The target is methylmalonyl-CoA epimerase from Chloroflexota, or possibly one domain of it: MGIEGLLKVGIAVKDLEEAKRLFGQVFGLASEGEDTYEPLSMRYSLSSLGNMLLELIQPTGPEGPIARFIKNHGEGLQHICFTVSDIEEVMKQLKQQGIEFVPESPFELDAAFGRAKFAFARPRAFNGVIVEFVEVVRPAA

The starting binder is a nanobody (VHH) of 115 residues: QVQLVESGGALVQPGGSLRLSCAASGFSVSEYNIRWYRQAPGKEREWVAGMISLINARSYEDSVKGRFTISRDDARNTVYLQMNSLKPEDTAVYYCNVKLNVQYWGQGTQVTVSS

The two are predicted to dock like this:
Amino acid sequence: MGIEGLLKVGIAVKDLEEAKRLFGQVFGLASEGEDTYEPLSMRYSLSSLGNMLLELIQPTGPEGPIARFIKNHGEGLQHICFTVSDIEEVMKQLKQQGIEFVPESPFELDAAFGRAKFAFARPRAFNGVIVEFVEVVRPAA
Amino acid sequence: QVQLVESGGALVQPGGSLRLSCAASGFSVSEYNIRWYRQAPGKEREWVAGMISLINARSYEDSVKGRFTISRDDARNTVYLQMNSLKPEDTAVYYCNVKLNVQYWGQGTQVTVSS
């Protein structure tokens, strides 16, 4: 199993600027990178905490996974993300254990932290927790 | 005891280069996300660059991308900020920072870019 660490925890929020202010005031967590990812209709902010990242995520419209999460569950912890050394092998091993992924193959894109492959397991397999896996192909230089 | 000590700030001409150092003690620079911030006179402290230790990635504020490079020397327990093509608006006190149980800051090092 090539799990290397816990990279980030994602929190779905209705108002990103208000959440940034709250986390900044309460915990001293300043925004250290923001971007909009239009294909998934989300806008996010990243903050460092120890060796991991806190991700605050606001929907940018009524569609998409963050909007659906808030509609169904309200604001809150939306996902956790593990780094892996070989995402295809991890997915193969987890599929053999009956764990489903959507989509069924990893997808590759440029993230704020570098070029990476991503996979999302259906939360049913993990007690309702959305689990993301990331293989970093080329870390941001 | 966690401690961060910046050095390398100087007066340079526009277009010049500087390398800042952040010597860390009390923790390993390879295990935690260390960042550089800067504060110009009369302005709030702003994030400049950071290390994401777990995946060995680097991130930069838009105005410094392509000019600044963050790096790390694990044997010396030191993080660097290489600053090239310096501009007057880069004038600031530069700080390194890590957030563990609390947020730790160095004393800062002054960078002045002026003719």

The site centers on the target's S48 to L53 segment, two strand stretches joined by a turn at G50 and N51. The binder's CDR1 lies against this turn, with CDR3 beside it near target L29 and L49. CDR2 covers a hydrophobic patch formed by target L7, F113 and V136 and reaches the C-terminal tail, P139 to A141. Binder R35 forms a salt bridge with target E32, against which the framework's W47 also rests.

Residues are numbered sequentially along each chain, not by an antibody scheme. All structures and outcomes here are computed, and none is measured.

Trial 1 makes S53T in CDR2, where the serine only grazes target N51. Versus the starting design, the variant is predicted to be an equally good binder, and it is not kept. T53 has no lasting contact with the target, although binder W47 now also touches target G33. The added methyl group seems to have little to act on.

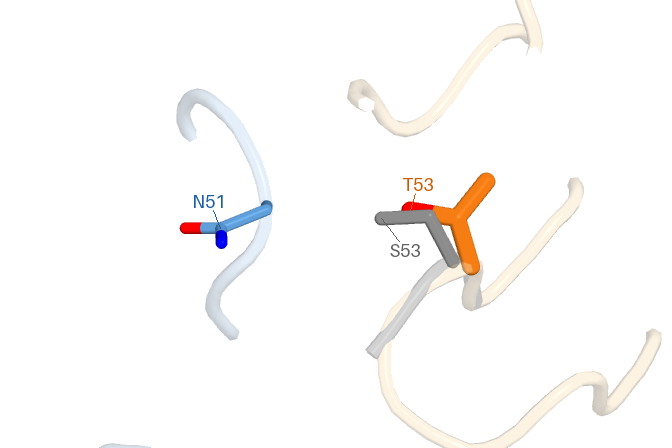
S53T beside target N51, with the old side chain in gray, the new one in orange and target residues in blue. These views use one predicted model apiece and draw its polar contacts as dashes; the text counts only contacts that most of the models share.

Trial 2 makes N33F in CDR1. The asparagine hydrogen-bonds to target S48 and to the backbone of M52, and it lies against S48 and N51, while its own backbone pairs with that of G50. Swapped into the starting design, the change is predicted to impair binding severely and is dropped. The variant has no reliable bound pose. Phenylalanine cannot make the amide's hydrogen bonds and is probably too large for this spot.

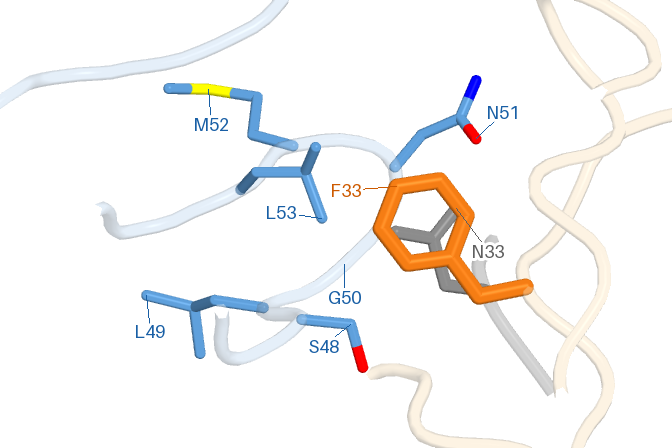
N33F with target residues S48 to L53.

Trial 3 makes N56K in CDR2, at an asparagine that brushes target P139. Modeling suggests that the binder gains affinity, and this becomes the best design so far. K56 only skims target P139 and A140, so direct contacts do not explain the gain. A longer-range effect of the positive charge or a change in the loop's preferred shape is possible.

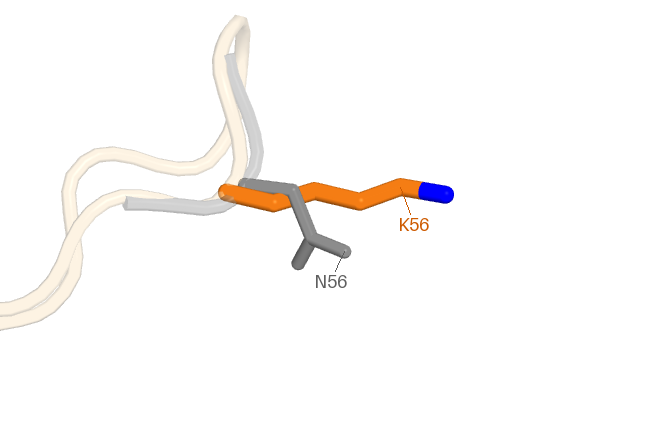
N56K, with no target residue close enough to be drawn.

Trial 4 makes S53A, removing the hydroxyl from the serine that grazes target N51. Versus the best design so far, the variant is expected to bind about as well, and serine stays. A53 makes no persistent contact. Since serine, threonine and alanine all fare alike, the hydroxyl appears dispensable.

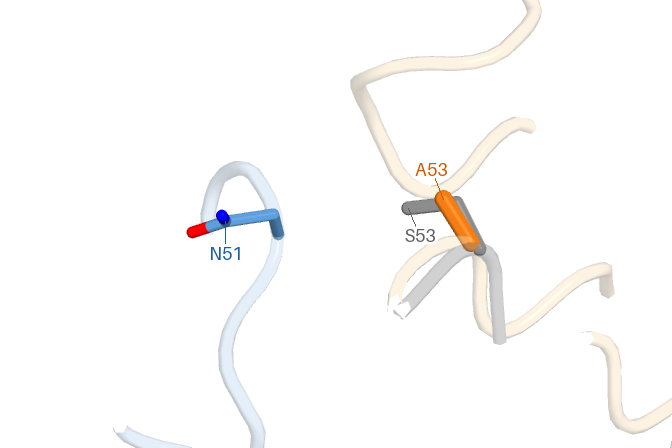
S53A beside target N51.

Trial 5 makes K56L, replacing the lysine at the edge of target P139 and A140. The change is predicted to weaken binding greatly, and lysine stays. No convincing complex emerges, which the lysine's faint contacts cannot account for. Both asparagine and lysine support a bound pose, so this position may need a polar side chain facing solvent.

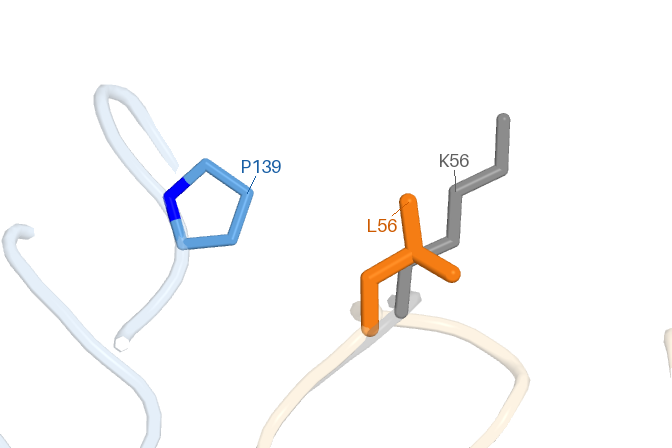
K56L beside target P139.

Trial 6 makes E31S/Y32R in CDR1. The glutamate lightly touches target N51, and the tyrosine rests on target G50. Modeling suggests a large loss of affinity, and the pair is discarded. The binder's placement becomes uncertain. Arginine may cover the exposed glycine turn poorly, but removing the neighboring negative charge could matter too, and the effects cannot be separated.

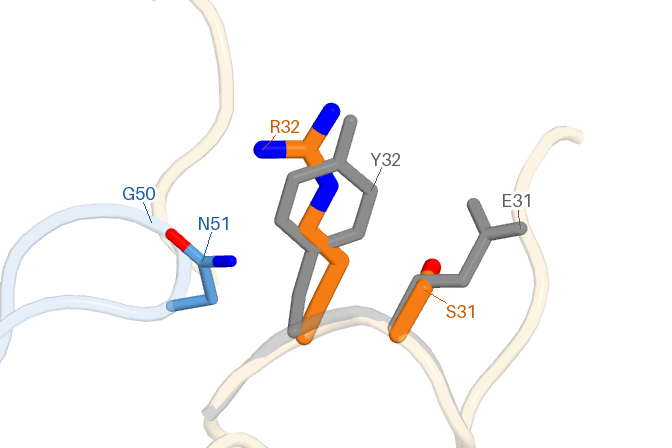
E31S/Y32R laid onto the earlier design's pose, with target G50 and N51.

Trial 7 makes N33Y, at the asparagine that hydrogen-bonds to target S48 and the M52 backbone. Versus the best design so far, the variant is predicted to be a far weaker binder and is set aside. As with phenylalanine, no dependable pose is found. Adding a hydroxyl to the ring is no remedy, which suggests that the position needs its polar group on a short side chain.

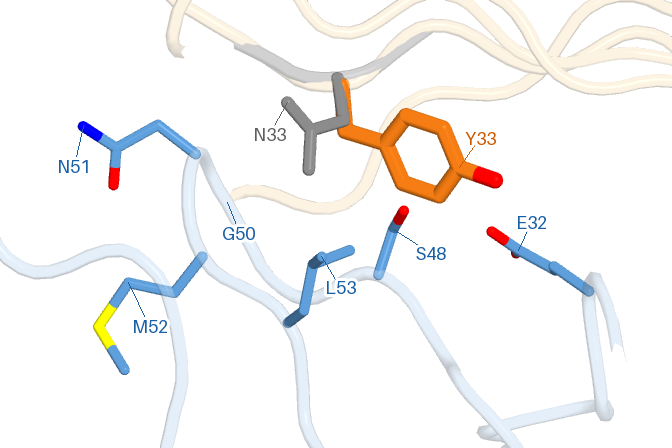
N33Y laid onto the earlier design's pose, with target E32, S48 and G50 to L53.

Trial 8 makes I55M/R58Y in CDR2. The isoleucine sits against target L7, T83, F113 and V136. The arginine pairs its backbone with target A140 and leans on A141. Together the substitutions are predicted to impair binding heavily, and neither is kept. The variant finds no well-defined position on the target. A longer side chain may fit the hydrophobic patch badly, or a ring may disturb the pairing with the tail.

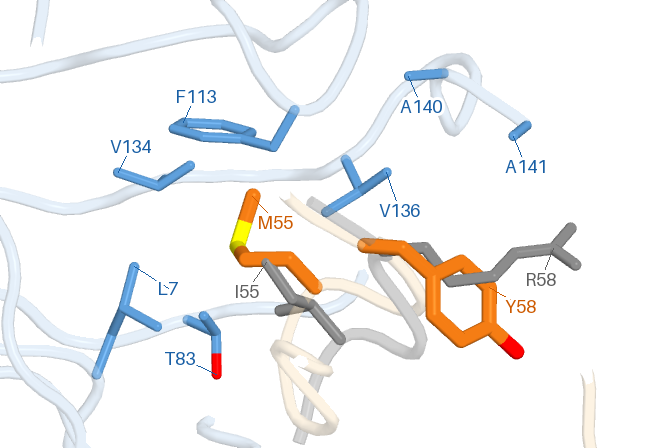
I55M/R58Y with target L7, T83, F113, V136, A140 and A141.

Trial 9 makes A57V in CDR2, where the alanine touches target F113 and P139. In the model the binder loses much of its affinity, so alanine stays. There is no credible pose from which to read new contacts. The likely cause is crowding, since a branched side chain needs more room than a single methyl group.

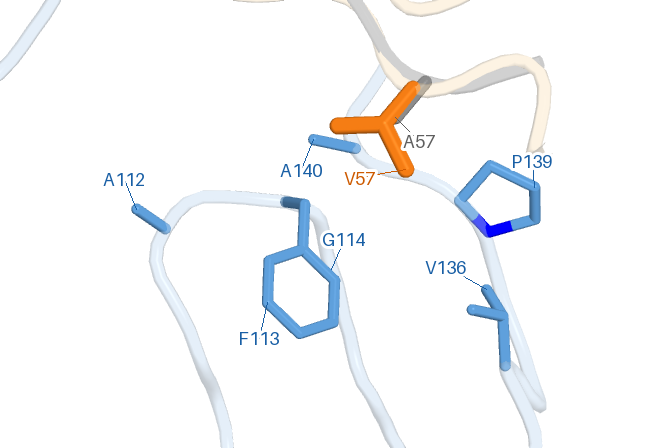
A57V laid onto the earlier design's pose, with target F113, V136, P139 and A140.

Trial 10 makes I55L/R58T, at the isoleucine on target L7, T83, F113 and V136 and the arginine along A140 and A141. Versus the best design so far, the variant is predicted to be the weaker binder and is not retained. L55 keeps target L7, F113 and V136 but loses T83. T58 hydrogen-bonds to the backbone of target A140 and A141, but the backbone pairing is gone.

Elsewhere, binder L54 leaves target G5, and binder N33 trades its hydrogen bond to target S48 for one to the G50 backbone. The binder seems to sit a little differently, and either substitution could be responsible.

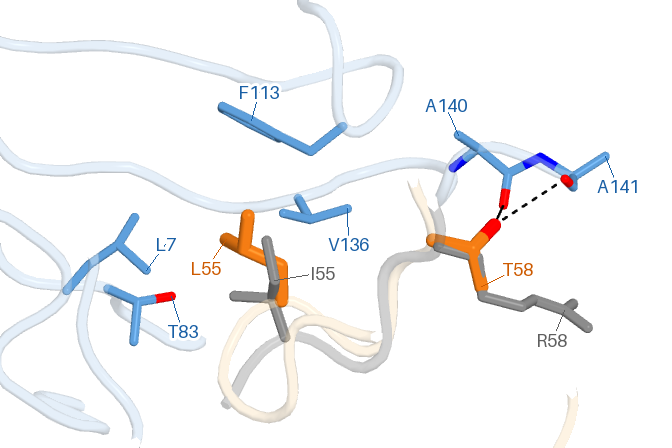
I55L/R58T with target L7, T83, F113, V136, A140 and A141.

Trial 11 makes Y32H/S53Q, changing the tyrosine on target G50 and the serine near target N51. The pair is expected to reduce binding sharply and is dropped. The model cannot place this variant with confidence. Histidine may be too polar a cover for the turn, or glutamine too long for a position so far tried only with small residues.

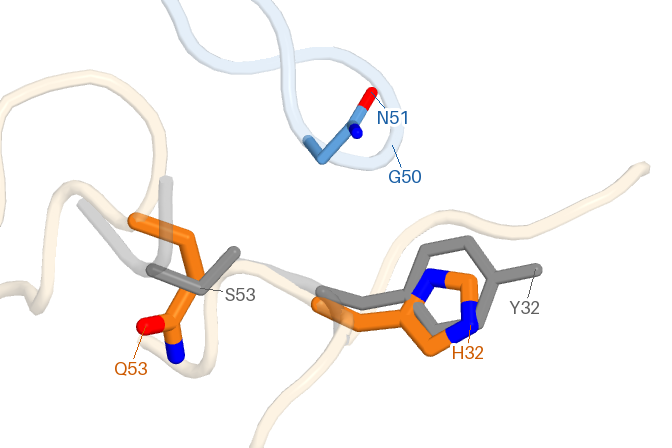
Y32H/S53Q laid onto the earlier design's pose, with target G50 and N51.

Trial 12 makes A57M/Q103L. The alanine contacts target F113 and P139, while the CDR3 glutamine just reaches target G28. Modeling suggests a steep fall in affinity, and both substitutions are left behind. No trustworthy pose results. Crowding at binder position 57 would agree with the valine result, although Q103L may also contribute.

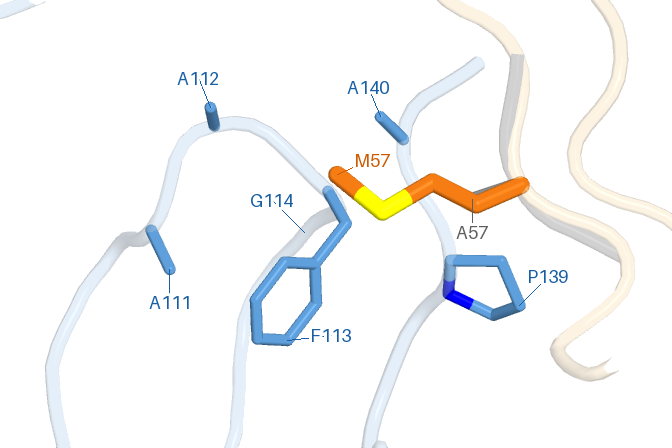
A57M laid onto the earlier design's pose, with target A111 to G114, P139 and A140.

Trial 13 makes K99N in CDR3. In the best design so far, the lysine lies across target L29 and L49, forms a salt bridge with target E32 and pairs its backbone with target G50. The variant is predicted to be the stronger binder, and it is carried forward together with K56.

N99 keeps the backbone pairing and adds a hydrogen bond to the backbone of target S48. The leucine contacts and the salt bridge disappear, as does a hydrogen bond from binder Y37 to target E32. A neutral side chain may suit this partly hydrophobic spot better than a charge that must shed water to enter it.

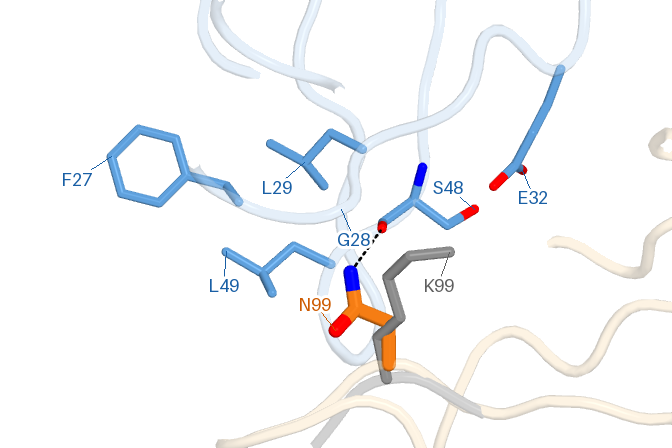
K99N with target F27, G28, L29, E32, S48 and L49.

Trial 14 makes Y32F/N99M. The tyrosine rests on target G50, and the asparagine bonds to the target backbone at S48 and G50. Swapped into the best design so far, the pair leaves predicted binding about the same and is not adopted. F32 still covers G50. M99 keeps the backbone pairing and exchanges the S48 hydrogen bond for contact with target L49. That looks like an even trade, with the tyrosine hydroxyl apparently adding little.

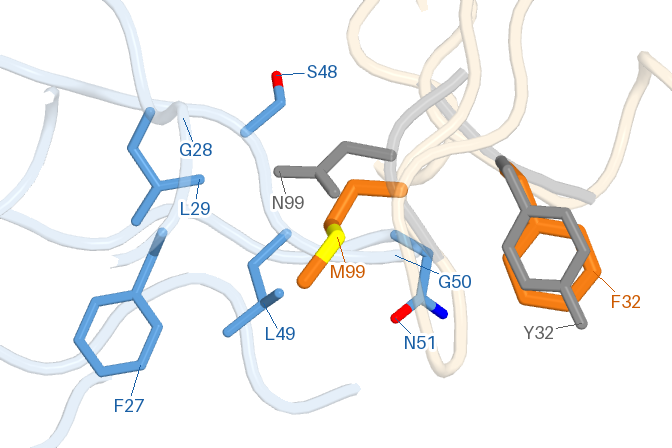
Y32F/N99M with target F27 to L29 and S48 to N51.

Trial 15 makes Y32F/N99D, again replacing the tyrosine on target G50 and the asparagine bonded to the S48 and G50 backbone. Modeling suggests that the binder loses a great deal of affinity, and the pair is rejected. F32 stays on G50, but D99 makes only glancing contact with target L49 and G50, and its backbone pairing is lost. Binder N33 shifts its hydrogen bond from target S48 to the G50 backbone, binder R35 picks up the S48 backbone, and binder L54 leaves target N51.

The only difference from trial 14 is aspartate in place of methionine, so the loss traces to D99. A negative charge is probably costly among the target's leucines and close to its E32.

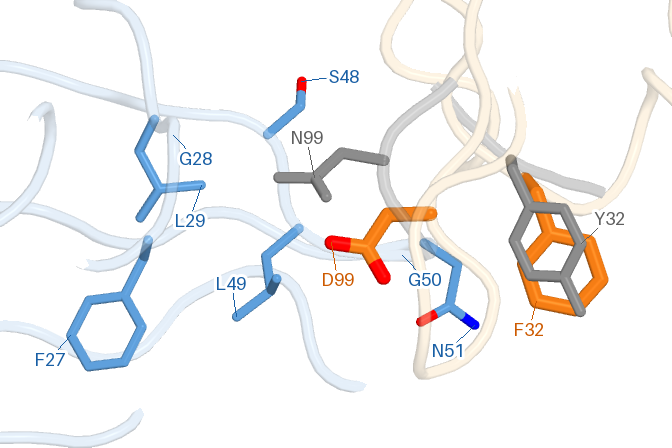
Y32F/N99D with target F27 to L29 and S48 to N51.

Trial 16 makes I55V/N99Y. At this stage the isoleucine touches target L7, F113 and V136, and the asparagine bonds to the target backbone at S48 and G50. Versus the best design so far, the variant is predicted to bind more strongly, and both substitutions are carried forward.

Y99 lies against target F27, L29 and L49, hydrogen-bonds to the F27 backbone and keeps the pairing with G50. V55 holds the isoleucine's contacts and adds target T83. Binder L54 gains contact with target L7, while binder Y37 and A57 lose target A30 and P139, respectively. Tyrosine plausibly supplies both hydrophobic cover and a backbone hydrogen bond, but this trial cannot divide the credit between the substitutions.

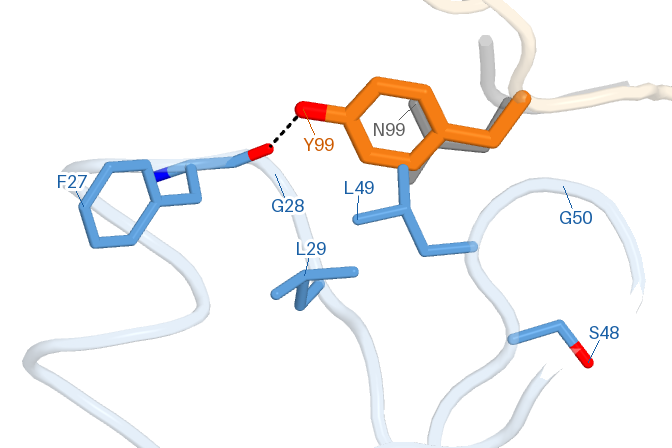
N99Y with target F27 to L29 and S48 to G50.

Trial 17 makes Y99T, replacing the ring that spans target F27, L29 and L49 and bonds to the F27 backbone. The change is predicted to impair binding, and tyrosine stays. T99 retains only target L49 and the backbone pairing with G50. Binder V55 also loses target F113, while binder Y37 and Q103 settle against target A30 and G28. With valine unchanged, this comparison supports a contribution from the tyrosine itself, probably through its reach to F27 and L29.

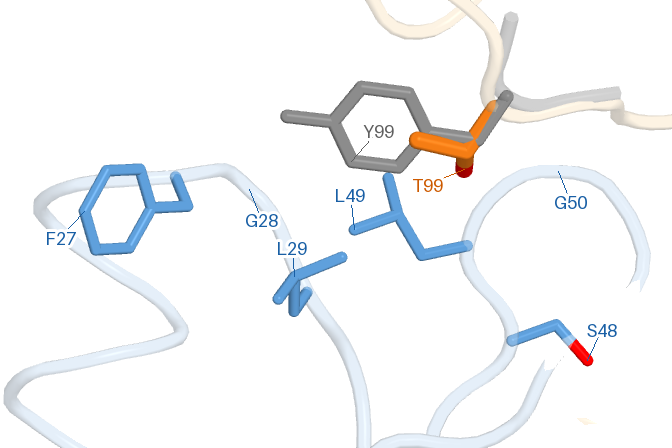
Y99T with target F27 to L29 and S48 to G50.

Trial 18 makes Y32M, at the tyrosine resting on target G50. Modeling suggests that the binder retains its affinity, and the substitution is not taken up. M32 lies on the same glycine, so a sizable nonpolar surface seems sufficient here even without a ring.

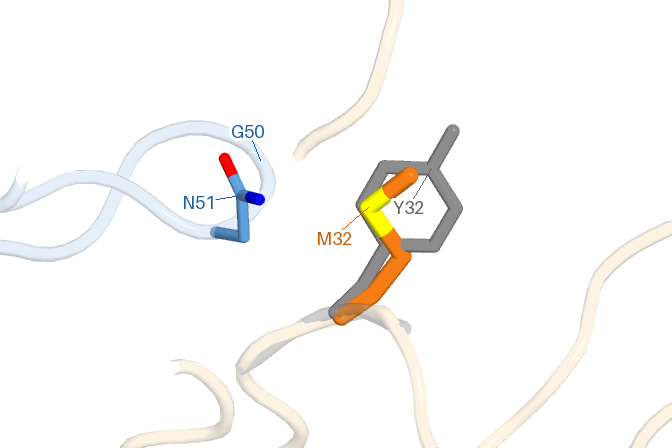
Y32M with target G50 and N51.

The best design overall comes from trial 16 and differs from the start by I55V/N56K/K99Y: QVQLVESGGALVQPGGSLRLSCAASGFSVSEYNIRWYRQAPGKEREWVAGMISLVKARSYEDSVKGRFTISRDDARNTVYLQMNSLKPEDTAVYYCNVYLNVQYWGQGTQVTVSS

It is predicted to bind far better than the starting design, and its interface is modeled with confidence. In that model, binder Q103 also hydrogen-bonds to the backbone of target G28.

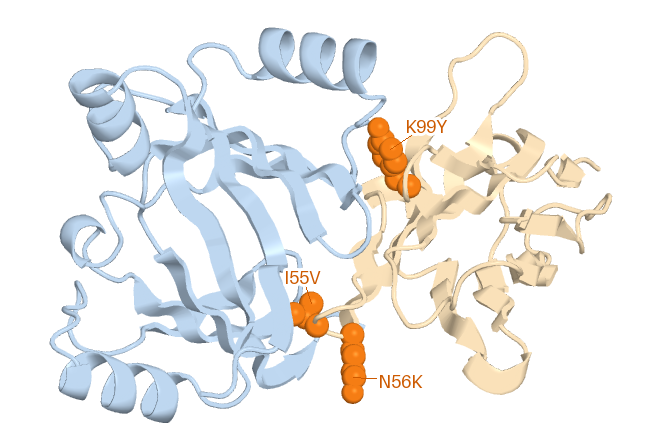
The whole final complex, with the target in pale blue, the binder in pale orange and the side chains that differ from the start as orange spheres.

Against this target, the predictions favor a binder that holds the G50 turn through backbone pairing from positions 33 and 99 and covers the hydrophobic patches on either side. Binder position 33 is best left as asparagine, bonded to target S48 and M52, and aromatic rings there should be avoided. Position 99 favors tyrosine, which reaches target F27, L29 and L49 and bonds to the F27 backbone. Asparagine and methionine appear serviceable there, lysine less so. Threonine falls short of tyrosine, and aspartate should be avoided.

In CDR2, the predictions favor valine or isoleucine at 55 on the target's L7, F113 and V136 patch, a polar residue at 56, with lysine the best tried and leucine to be avoided, and nothing larger than alanine at 57. R58, paired with the target's tail, is worth keeping, although it is only ever changed together with position 55. The salt bridge from binder R35 to target E32 and the hydrophobic contacts of binder W47, I52 and L54 persist in the final design but are untested.

Binder position 32 accepts tyrosine, phenylalanine or methionine over target G50, and position 53 accepts serine, threonine or alanine, with no predicted gain at either. Arginine or histidine at 32 and glutamine at 53 call for caution, since each appears only in a double substitution that loses its modeled pose.